# Nanobody substitutions against a DUF1806 domain-containing protein

The target is a DUF1806 domain-containing protein from Bacillaceae.

Target sequence: MQKLELSAVQDALQNFIDQTVYLHLETTNGAYANHFNEKVMTVNAFIRNTKVNISRATVTGKSPYRVGLKLDEGWVVAEGLTDFEIDDENRLLLAGHNEEGKLAIALQLSHTPF

Starting nanobody, numbered sequentially along the chain: EVQLVESGGGLVQPGGSLRLSCAASGRTSSVITMAWFRQAPGQEREFVAGIQRFDGGTLYADSVRGRFTNSRDNSKNTLYLQMNSLRAEDTAVYYCAASRFILIAGLPEEENFRYWGQGTLVTVSS

The two are predicted to dock like this:
Amino acid sequence: MQKLELSAVQDALQNFIDQTVYLHLETTNGAYANHFNEKVMTVNAFIRNTKVNISRATVTGKSPYRVGLKLDEGWVVAEGLTDFEIDDENRLLLAGHNEEGKLAIALQLSHTPF
Amino acid sequence: EVQLVESGGGLVQPGGSLRLSCAASGRTSSVITMAWFRQAPGQEREFVAGIQRFDGGTLYADSVRGRFTNSRDNSKNTLYLQMNSLRAEDTAVYYCAASRFILIAGLPEEENFRYWGQGTLVTVSS
């Protein structure tokens, strides 16, 4: 991944508007925290491989960044984003790393199922 | 697409060690998460260990934590599982799996993985 660039991400987001696309959103307070300490409560939330229709998509801020996706009846929002990648299948991969360099959030968009 | 081939299985005594390898080939640039699953006779396939491409973080099932070590060589597209202090309950077919997206929330489930190897048998017996 490379450091998030606002105009590049905004341009990429436009390729997912007004069509059915697939969404992943995952967040954790420590993906591997309880790996070494059984008393640490792991808090996770995810949406995986879910079909959505996006009418508007914006990226805002200055590292860390925020992405907002307007759906038919609601929003999907991810904050804390620091890095991005557009792969050879034109999937948009967005991620945020905490102070220890560990992944804490991922927002991913694809025209096909993951 | 992506092909996964496991190797290193075999027969070992309780307390022994084995090292499994999984070689990935094909369009490996799309592989983001790699994991080991296992299936004992009459049981559902269960997650063993997983590793992410971007941060190298490793997650283990509670039953293997402290005994198994997962590692990934991205330059060789190879996943390794070092299994120490083996027990009879570790007897299973071990599968390598690969996913095309970032998995960070909770234990990975087998439905999250698009690519699977054929498996390698590990037998822990006296």
């Amino acid at each position: 991944m490379q450091k998030l660039e606002l105009s590049a991400v905004q341009d990429a987001l436009q390729n997912f508007i007004d069509q059915t696309v697939y969404l992943h959103l995952e967040t954790t307070n420590g993906a591997y925290a309880n790996h070494f300490n059984e008393k640490v409560m792991t808090v996770n939330a995810f949406i995986r491989n879910t079909k959505v229709n996006i009418s508007r998509a914006t990226v805002t801020g200055k590292s860390p960044y925020r992405v907002g996706l307007k759906l038919d009846e609601g929003w999907v929002v991810a904050e804390g984003l620091t890095d991005f990648e557009i792969d050879d299948e034109n999937r948009l991969l967005l991620a945020g790393h905490n102070e220890e360099g560990k992944l804490a959030i991922a927002l991913q968009l694809s025209h096909t199922p993951f | 697409e992506v092909q996964l081939v496991e190797s290193g299985g075999g027969l070992v005594q309780p307390g022994g060690s084995l090292r499994l390898s999984c070689a990935a080939s094909g369009r490996t640039s799309s592989v983001i998460t790699m994991a080991w699953f296992r299936q004992a006779p009459g049981q559902e396939r269960e997650f063993v260990a997983g590793i992410q491409r971007f941060d190298g973080g490793t997650l283990y099932a509670d039953s293997v934590r402290g005994r198994f070590t997962n590692s990934r060589d991205n330059s060789k597209n190879t996943l390794y599982l070092q299994m120490n202090s083996l027990r009879a309950e570790d007897t299973a077919v071990y599968y390598c799996a690969a996913s095309r997206f970032i998995l960070i929330a909770g234990l990975p489930e087998e439905e999250n993985f698009r690519y699977w190897g054929q498996g390698t048998l590990v037998t822990v017996s006296s």

All structures and binding outcomes are computed predictions, not measurements.

## G56T/G57N/F101L

With G56T/G57N/F101L, predicted binding improves over the starting design, and this candidate becomes the baseline. In CDR3, Leu101 lies against target His24 and Phe114 as the larger phenylalanine did. In CDR2, Thr56 makes no steady contact and Asn57 only grazes the target. Binder Arg27 gains a salt bridge to target Glu89, while binder Asp55 loses its contacts with target Leu103. No single substitution can be credited.

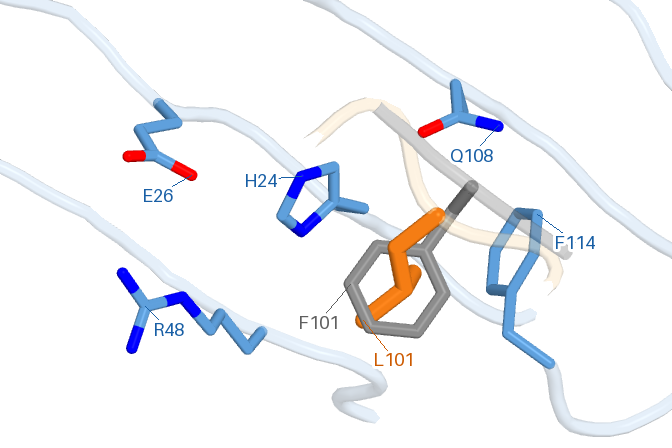
F101L, with the old side chain in gray, the new one in orange, and target residues including His24 and Phe114 in blue. The close-ups each come from a single predicted structure, whose polar contacts are dashed; the text follows the consensus of the predictions, so the two can differ.

## F54A

F54A is expected to reduce affinity and is not kept. The CDR2 phenylalanine rests against target Met1 and Leu103, whereas alanine scarcely reaches Met1. Losing this hydrophobic cover probably accounts for the decline, despite new backbone hydrogen bonds elsewhere.

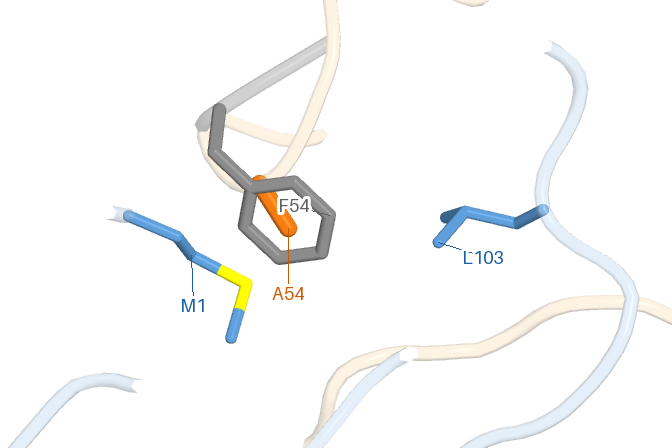
F54A beside target Met1 and Leu103.

## R27Y/I102E/I104V

R27Y/I102E/I104V is far less likely to bind, by the model, and the baseline stays. The candidate cannot be placed reliably on the target. In the baseline, Arg27 pairs with target Glu89, Ile102 contacts target Ala106 and Gln108, and Ile104 sits among target residues including Thr28, Leu103 and Ile105. Burying a glutamate at binder position 102 is plausibly costly, but either other substitution may contribute.

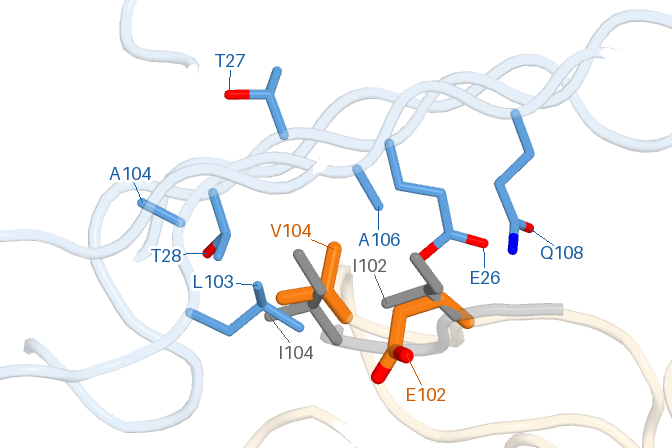
I104V and I102E with target Glu26, Thr28, Leu103, Ala106 and Gln108.

## F54E/A105K/N112K

Predicted binding is greatly reduced by F54E/A105K/N112K, which is dropped. Glu54 still touches target Met1 but brings a negative charge near target Glu85. Lys112, replacing a neutral residue, puts a positive charge beside target Arg48. Lys105 keeps alanine's contacts with target Glu26 and Asn44. Repulsion between like charges is a reasonable explanation, though the effects are not separated.

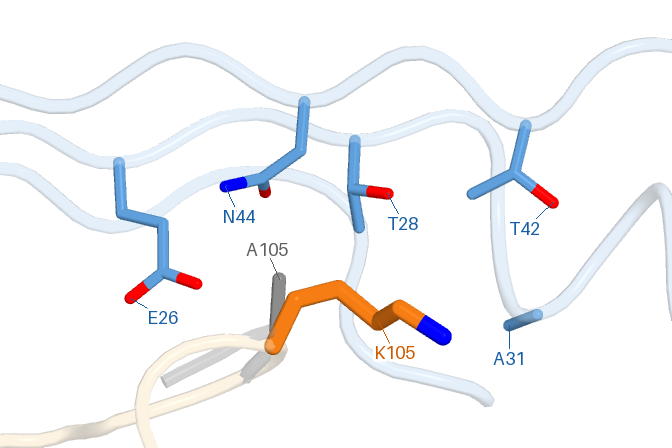
A105K near target Glu26, Thr28 and Asn44.

## I102P/A105I

I102P/A105I is expected to reduce affinity sharply and is set aside. No dependable complex emerges. In the baseline, the backbone of Ile102 hydrogen-bonds to target His24 and Gln108, and that of Ala105 to target Glu26. Proline lacks an amide hydrogen and restricts the backbone, so it may disrupt this pairing with the target's strands. Isoleucine may also be too bulky at position 105.

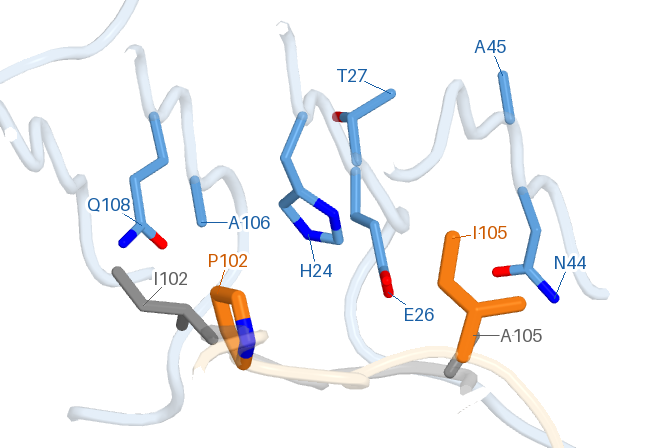
A105I and I102P with target His24, Glu26, Asn44 and Gln108.

## S29I/L101F/L107F

The model rates S29I/L101F/L107F less likely to bind, so the baseline holds. In CDR1, Ile29 loses serine's hydrogen bond to target Asp88. Phe101 meets target His24 and Phe114 just as leucine does, and binder position 107 has no steady contact before or after. The lost bond or the return to an aromatic residue at 101 could be responsible.

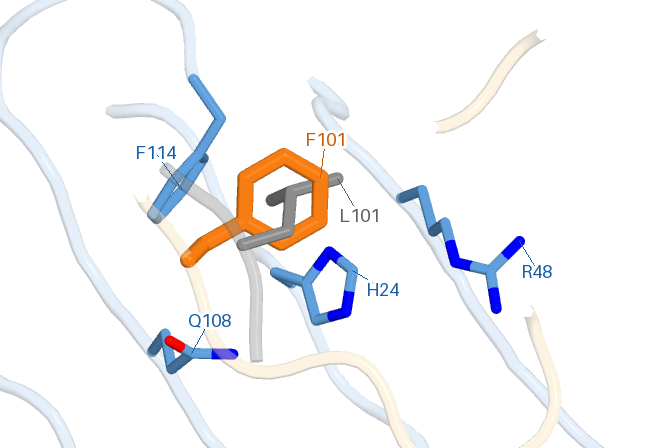
L101F among target His24, Arg48, Gln108 and Phe114.

## L101F/I104K

L101F/I104K greatly reduces predicted binding and is discarded. Its position on the target is too uncertain to assign contacts. Baseline Ile104 occupies a largely nonpolar site that includes target Tyr32, Leu103, Ala104 and Ile105. A lysine there would probably have to shed water from its charged tip, making it the likelier cause, although Phe101 may add to the loss.

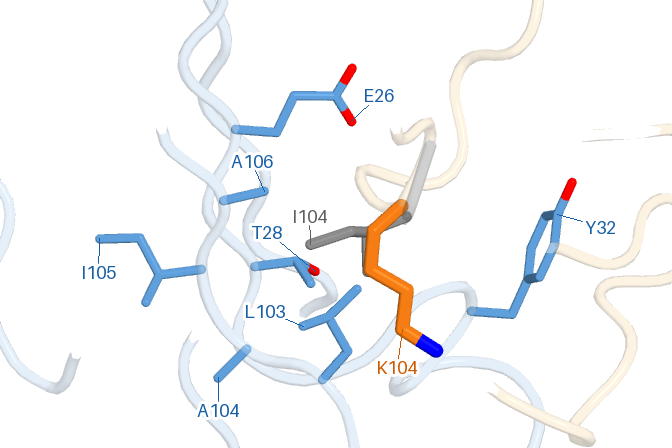
I104K with target Glu26, Thr28, Tyr32, Leu103 and Ile105.

## L101W/G106D/N112L

L101W/G106D/N112L is expected to lower affinity and is not adopted. Trp101 retains leucine's partners and also reaches target Asn49. Asp106 loses glycine's backbone hydrogen bond to target Glu26. Leu112 stays against target Arg48 but offers it no polar group, and binder Glu109 loses its salt bridge to that arginine. These polar losses may outweigh any benefit from the larger ring.

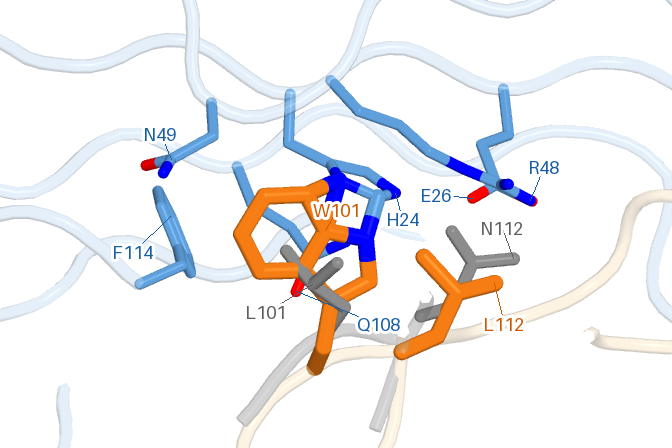
L101W and N112L near target His24, Arg48, Asn49 and Phe114.

## L101A/R114K

Predicted binding is essentially unchanged with L101A/R114K, and the baseline is retained. Even alanine at position 101 contacts target His24 and Phe114, suggesting that this site needs little bulk. Binder Lys114 loses arginine's hydrogen bond to the backbone of target Phe114, while binder Ser30 gains a backbone hydrogen bond to target Arg91.

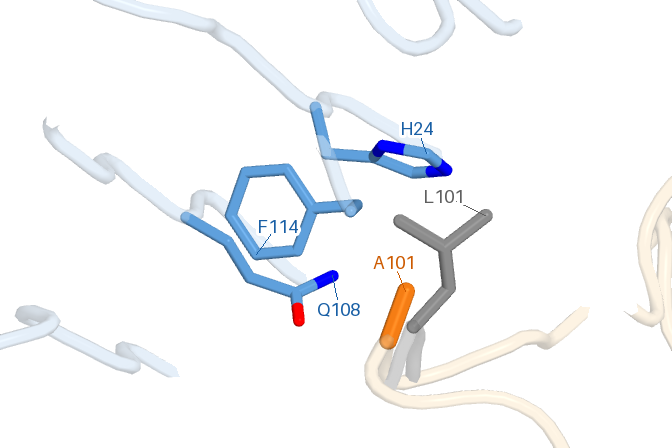
L101A beside target His24, Gln108 and Phe114.

## R53L/A105V

R53L/A105V is about as likely to bind as the baseline, by the model, and is not carried forward. Leu53 gives up the CDR2 salt bridge to target Glu85. Val105 keeps alanine's contacts, extends to target Phe46 and adds a backbone hydrogen bond to target Arg48. A loss and a gain may cancel, or both may matter little.

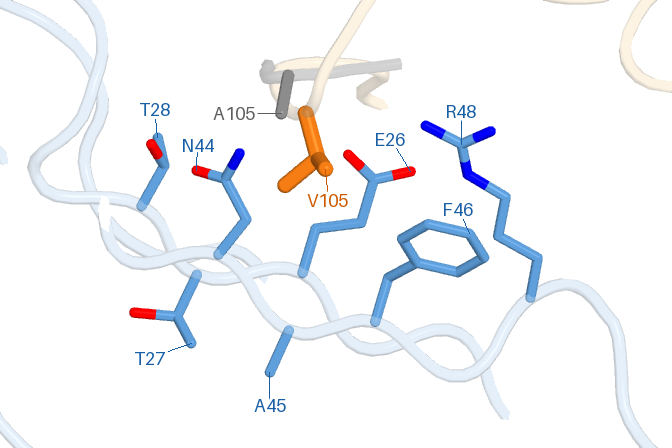
A105V with target Glu26, Asn44, Phe46 and Arg48.

## L59G

L59G leaves predicted binding about the same, and leucine stays. Removing this CDR2 side chain nearly abolishes its contact with Tyr32 on a target helix, while binder Glu111 gains a salt bridge to target Arg48. The tyrosine contact appears either minor or readily compensated.

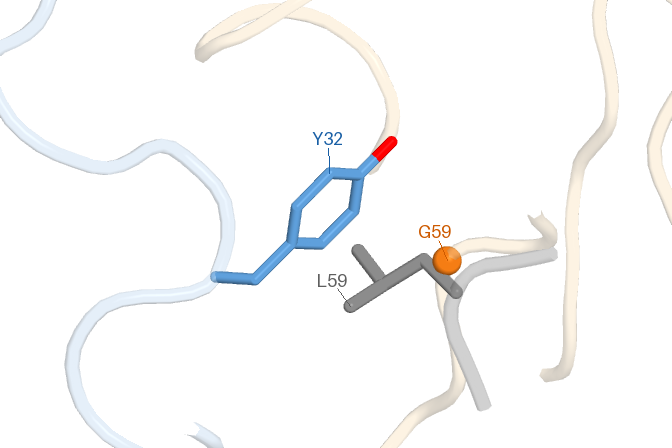
L59G next to target Tyr32.

## L103I

L103I is expected to enhance affinity and joins the baseline. This CDR3 residue only brushes the target in either form, so its own contacts do not explain the gain. Binder Phe54 and Ile102 now reach target Leu93, and binder Ala105 settles against target Glu26, although binder Ser29 and Gly106 lose hydrogen bonds. Isoleucine branches close to the backbone and favors extended conformations, which may help position its neighbors along the target's strands.

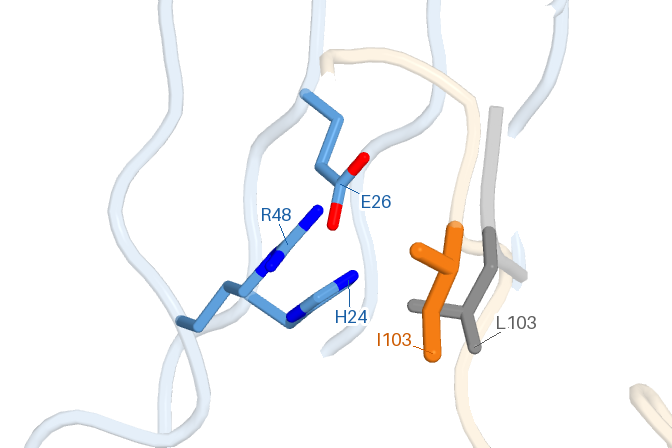
L103I near target His24, Glu26 and Arg48.

## L107I

L107I makes no clear difference to predicted binding and is not retained. Leucine's backbone hydrogen bond to target Arg48 gives way to a glancing contact, and binder Arg27 gains contact with target Asp88. This part of CDR3 seems peripheral to the interface.

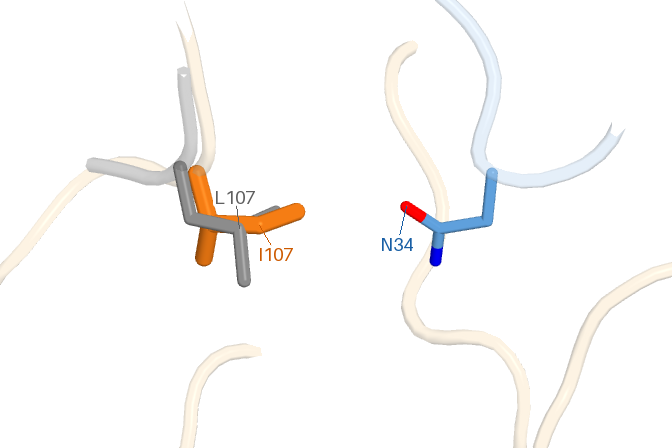
L107I with target Asn34.

## D55N/N112D

With D55N/N112D, expected affinity is about level, and the baseline stands. Asn55 loses aspartate's faint target contacts. Asp112 turns a hydrogen bond to target Arg48 into a salt bridge. That pairing brings no net gain in this combination, perhaps because the cost of desolvating the charges offsets their attraction.

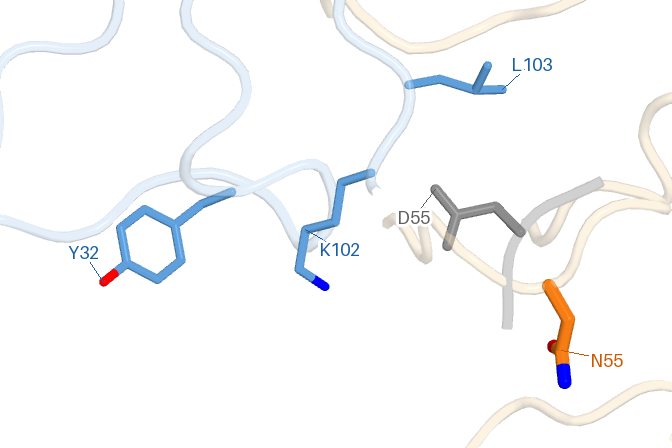
D55N near target Tyr32, Lys102 and Leu103.

## Q52R/F54W/N57R

Q52R/F54W/N57R is less likely to bind, by the model, and is dropped. Arg52 hydrogen-bonds to target Tyr32, which glutamine only skimmed. However, Trp54 loses target Leu93 while keeping Met1, and Arg57 moves from target Tyr32 to the similarly charged target Lys102. Repulsion and a poorer fit of the larger ring are both plausible causes.

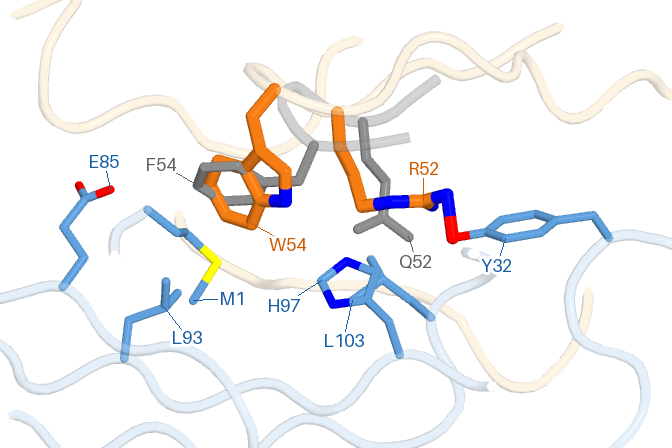
F54W and Q52R with target Met1, Tyr32, Leu93 and Leu103.

## L59F

Predicted binding is effectively unchanged by L59F, so leucine remains. Phenylalanine leans on target Tyr32 as leucine does. Together with the glycine result, this suggests that side-chain size matters little at binder position 59.

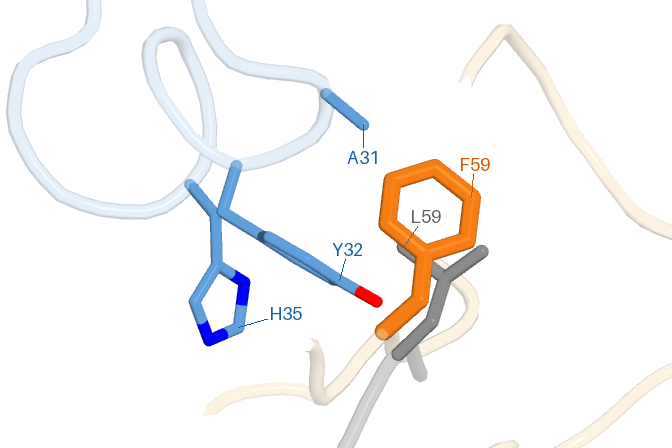
L59F beside target Ala31, Tyr32 and His35.

## R100H/I102V

R100H/I102V improves predicted binding and becomes the baseline. His100 keeps the contact with target Arg91 and the backbone hydrogen bond to target Gln108, though it no longer reaches target Phe114. Being mostly neutral, histidine probably relieves the repulsion between the two arginines. Val102 preserves isoleucine's backbone bonds and its contacts with target Leu93, Ala106 and Gln108. Binder Ser30 also gains contact with target Asp87. Neither substitution is tested alone, so the gain belongs to the pair.

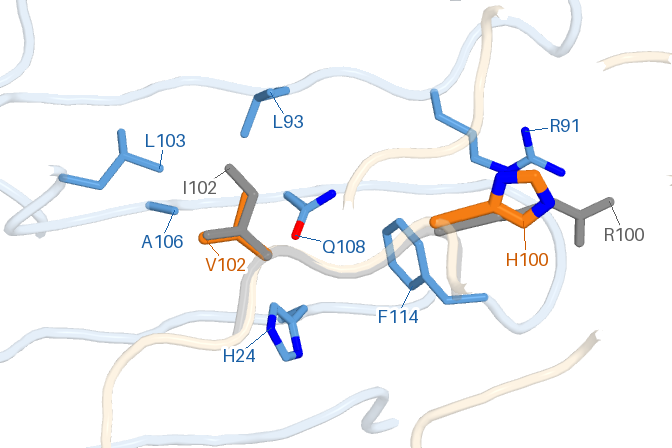
I102V and R100H with target His24, Arg91, Leu93, Ala106 and Gln108.

## S29D/L101W

S29D/L101W is expected to reduce affinity greatly and is not kept. Ser29 lightly touches target Asp88, whereas Asp29 makes no steady contact and may be repelled by that acidic loop. Trp101 again adds target Asn49 to leucine's partners. Both tryptophan candidates fare worse, which hints at excess bulk, but the contacts alone do not explain so large a loss.

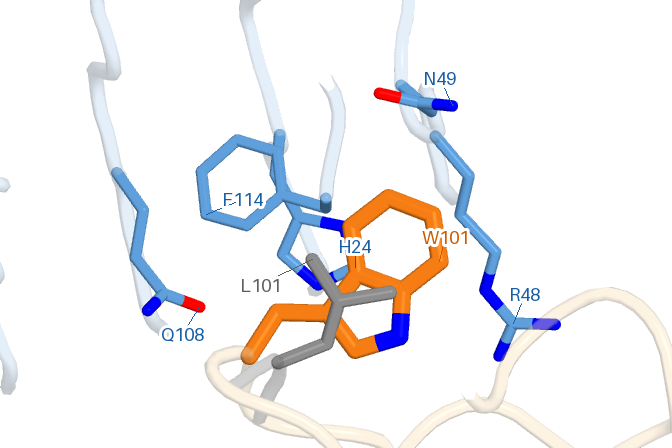
L101W among target His24, Arg48, Asn49 and Phe114.

## Final design: G56T/G57N/R100H/F101L/I102V/L103I

The best design carries these six substitutions and is far more likely to bind than the starting nanobody, by the model. Its interface is predicted with confidence.

Final sequence: EVQLVESGGGLVQPGGSLRLSCAASGRTSSVITMAWFRQAPGQEREFVAGIQRFDTNTLYADSVRGRFTNSRDNSKNTLYLQMNSLRAEDTAVYYCAASHLVIIAGLPEEENFRYWGQGTLVTVSS

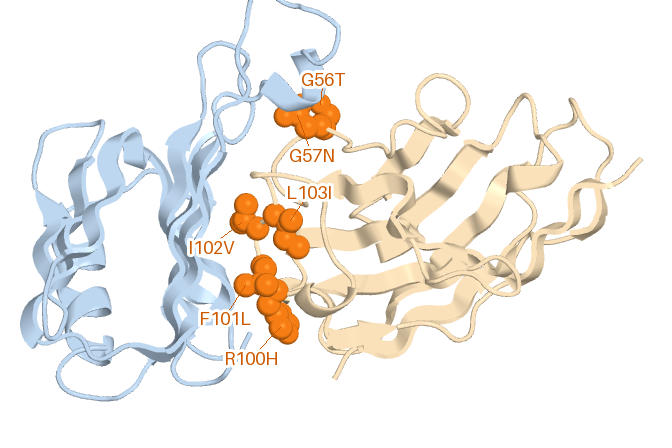
The final complex, with the target in pale blue, the binder in pale orange and the substituted side chains as orange spheres.

## What the predictions favor

Binder residues 100 to 105 in CDR3 carry the modelled interface, with backbone hydrogen bonds to target His24, Glu26 and Gln108. The predictions favor histidine at 100 together with valine at 102, a modest aliphatic residue at 101, and isoleucine at 103 and in the nonpolar site filled by 104. Alanine suits 105, where valine also appears tolerated. Of these preferences, only isoleucine at 103 rests on a single substitution.

In CDR2, the predictions favor Phe54 over the hydrophobic patch formed by target Met1, Leu93 and Leu103, while binder position 59 is permissive. At binder position 112, asparagine or aspartate suits target Arg48.

Mostly on the evidence of combined substitutions, the predictions argue against charge at binder positions 102 and 104, proline at 102 and large aromatics at 101. They also disfavor acidic side chains near target Glu85 or Asp88, and basic ones near target Arg48, Arg91 or Lys102.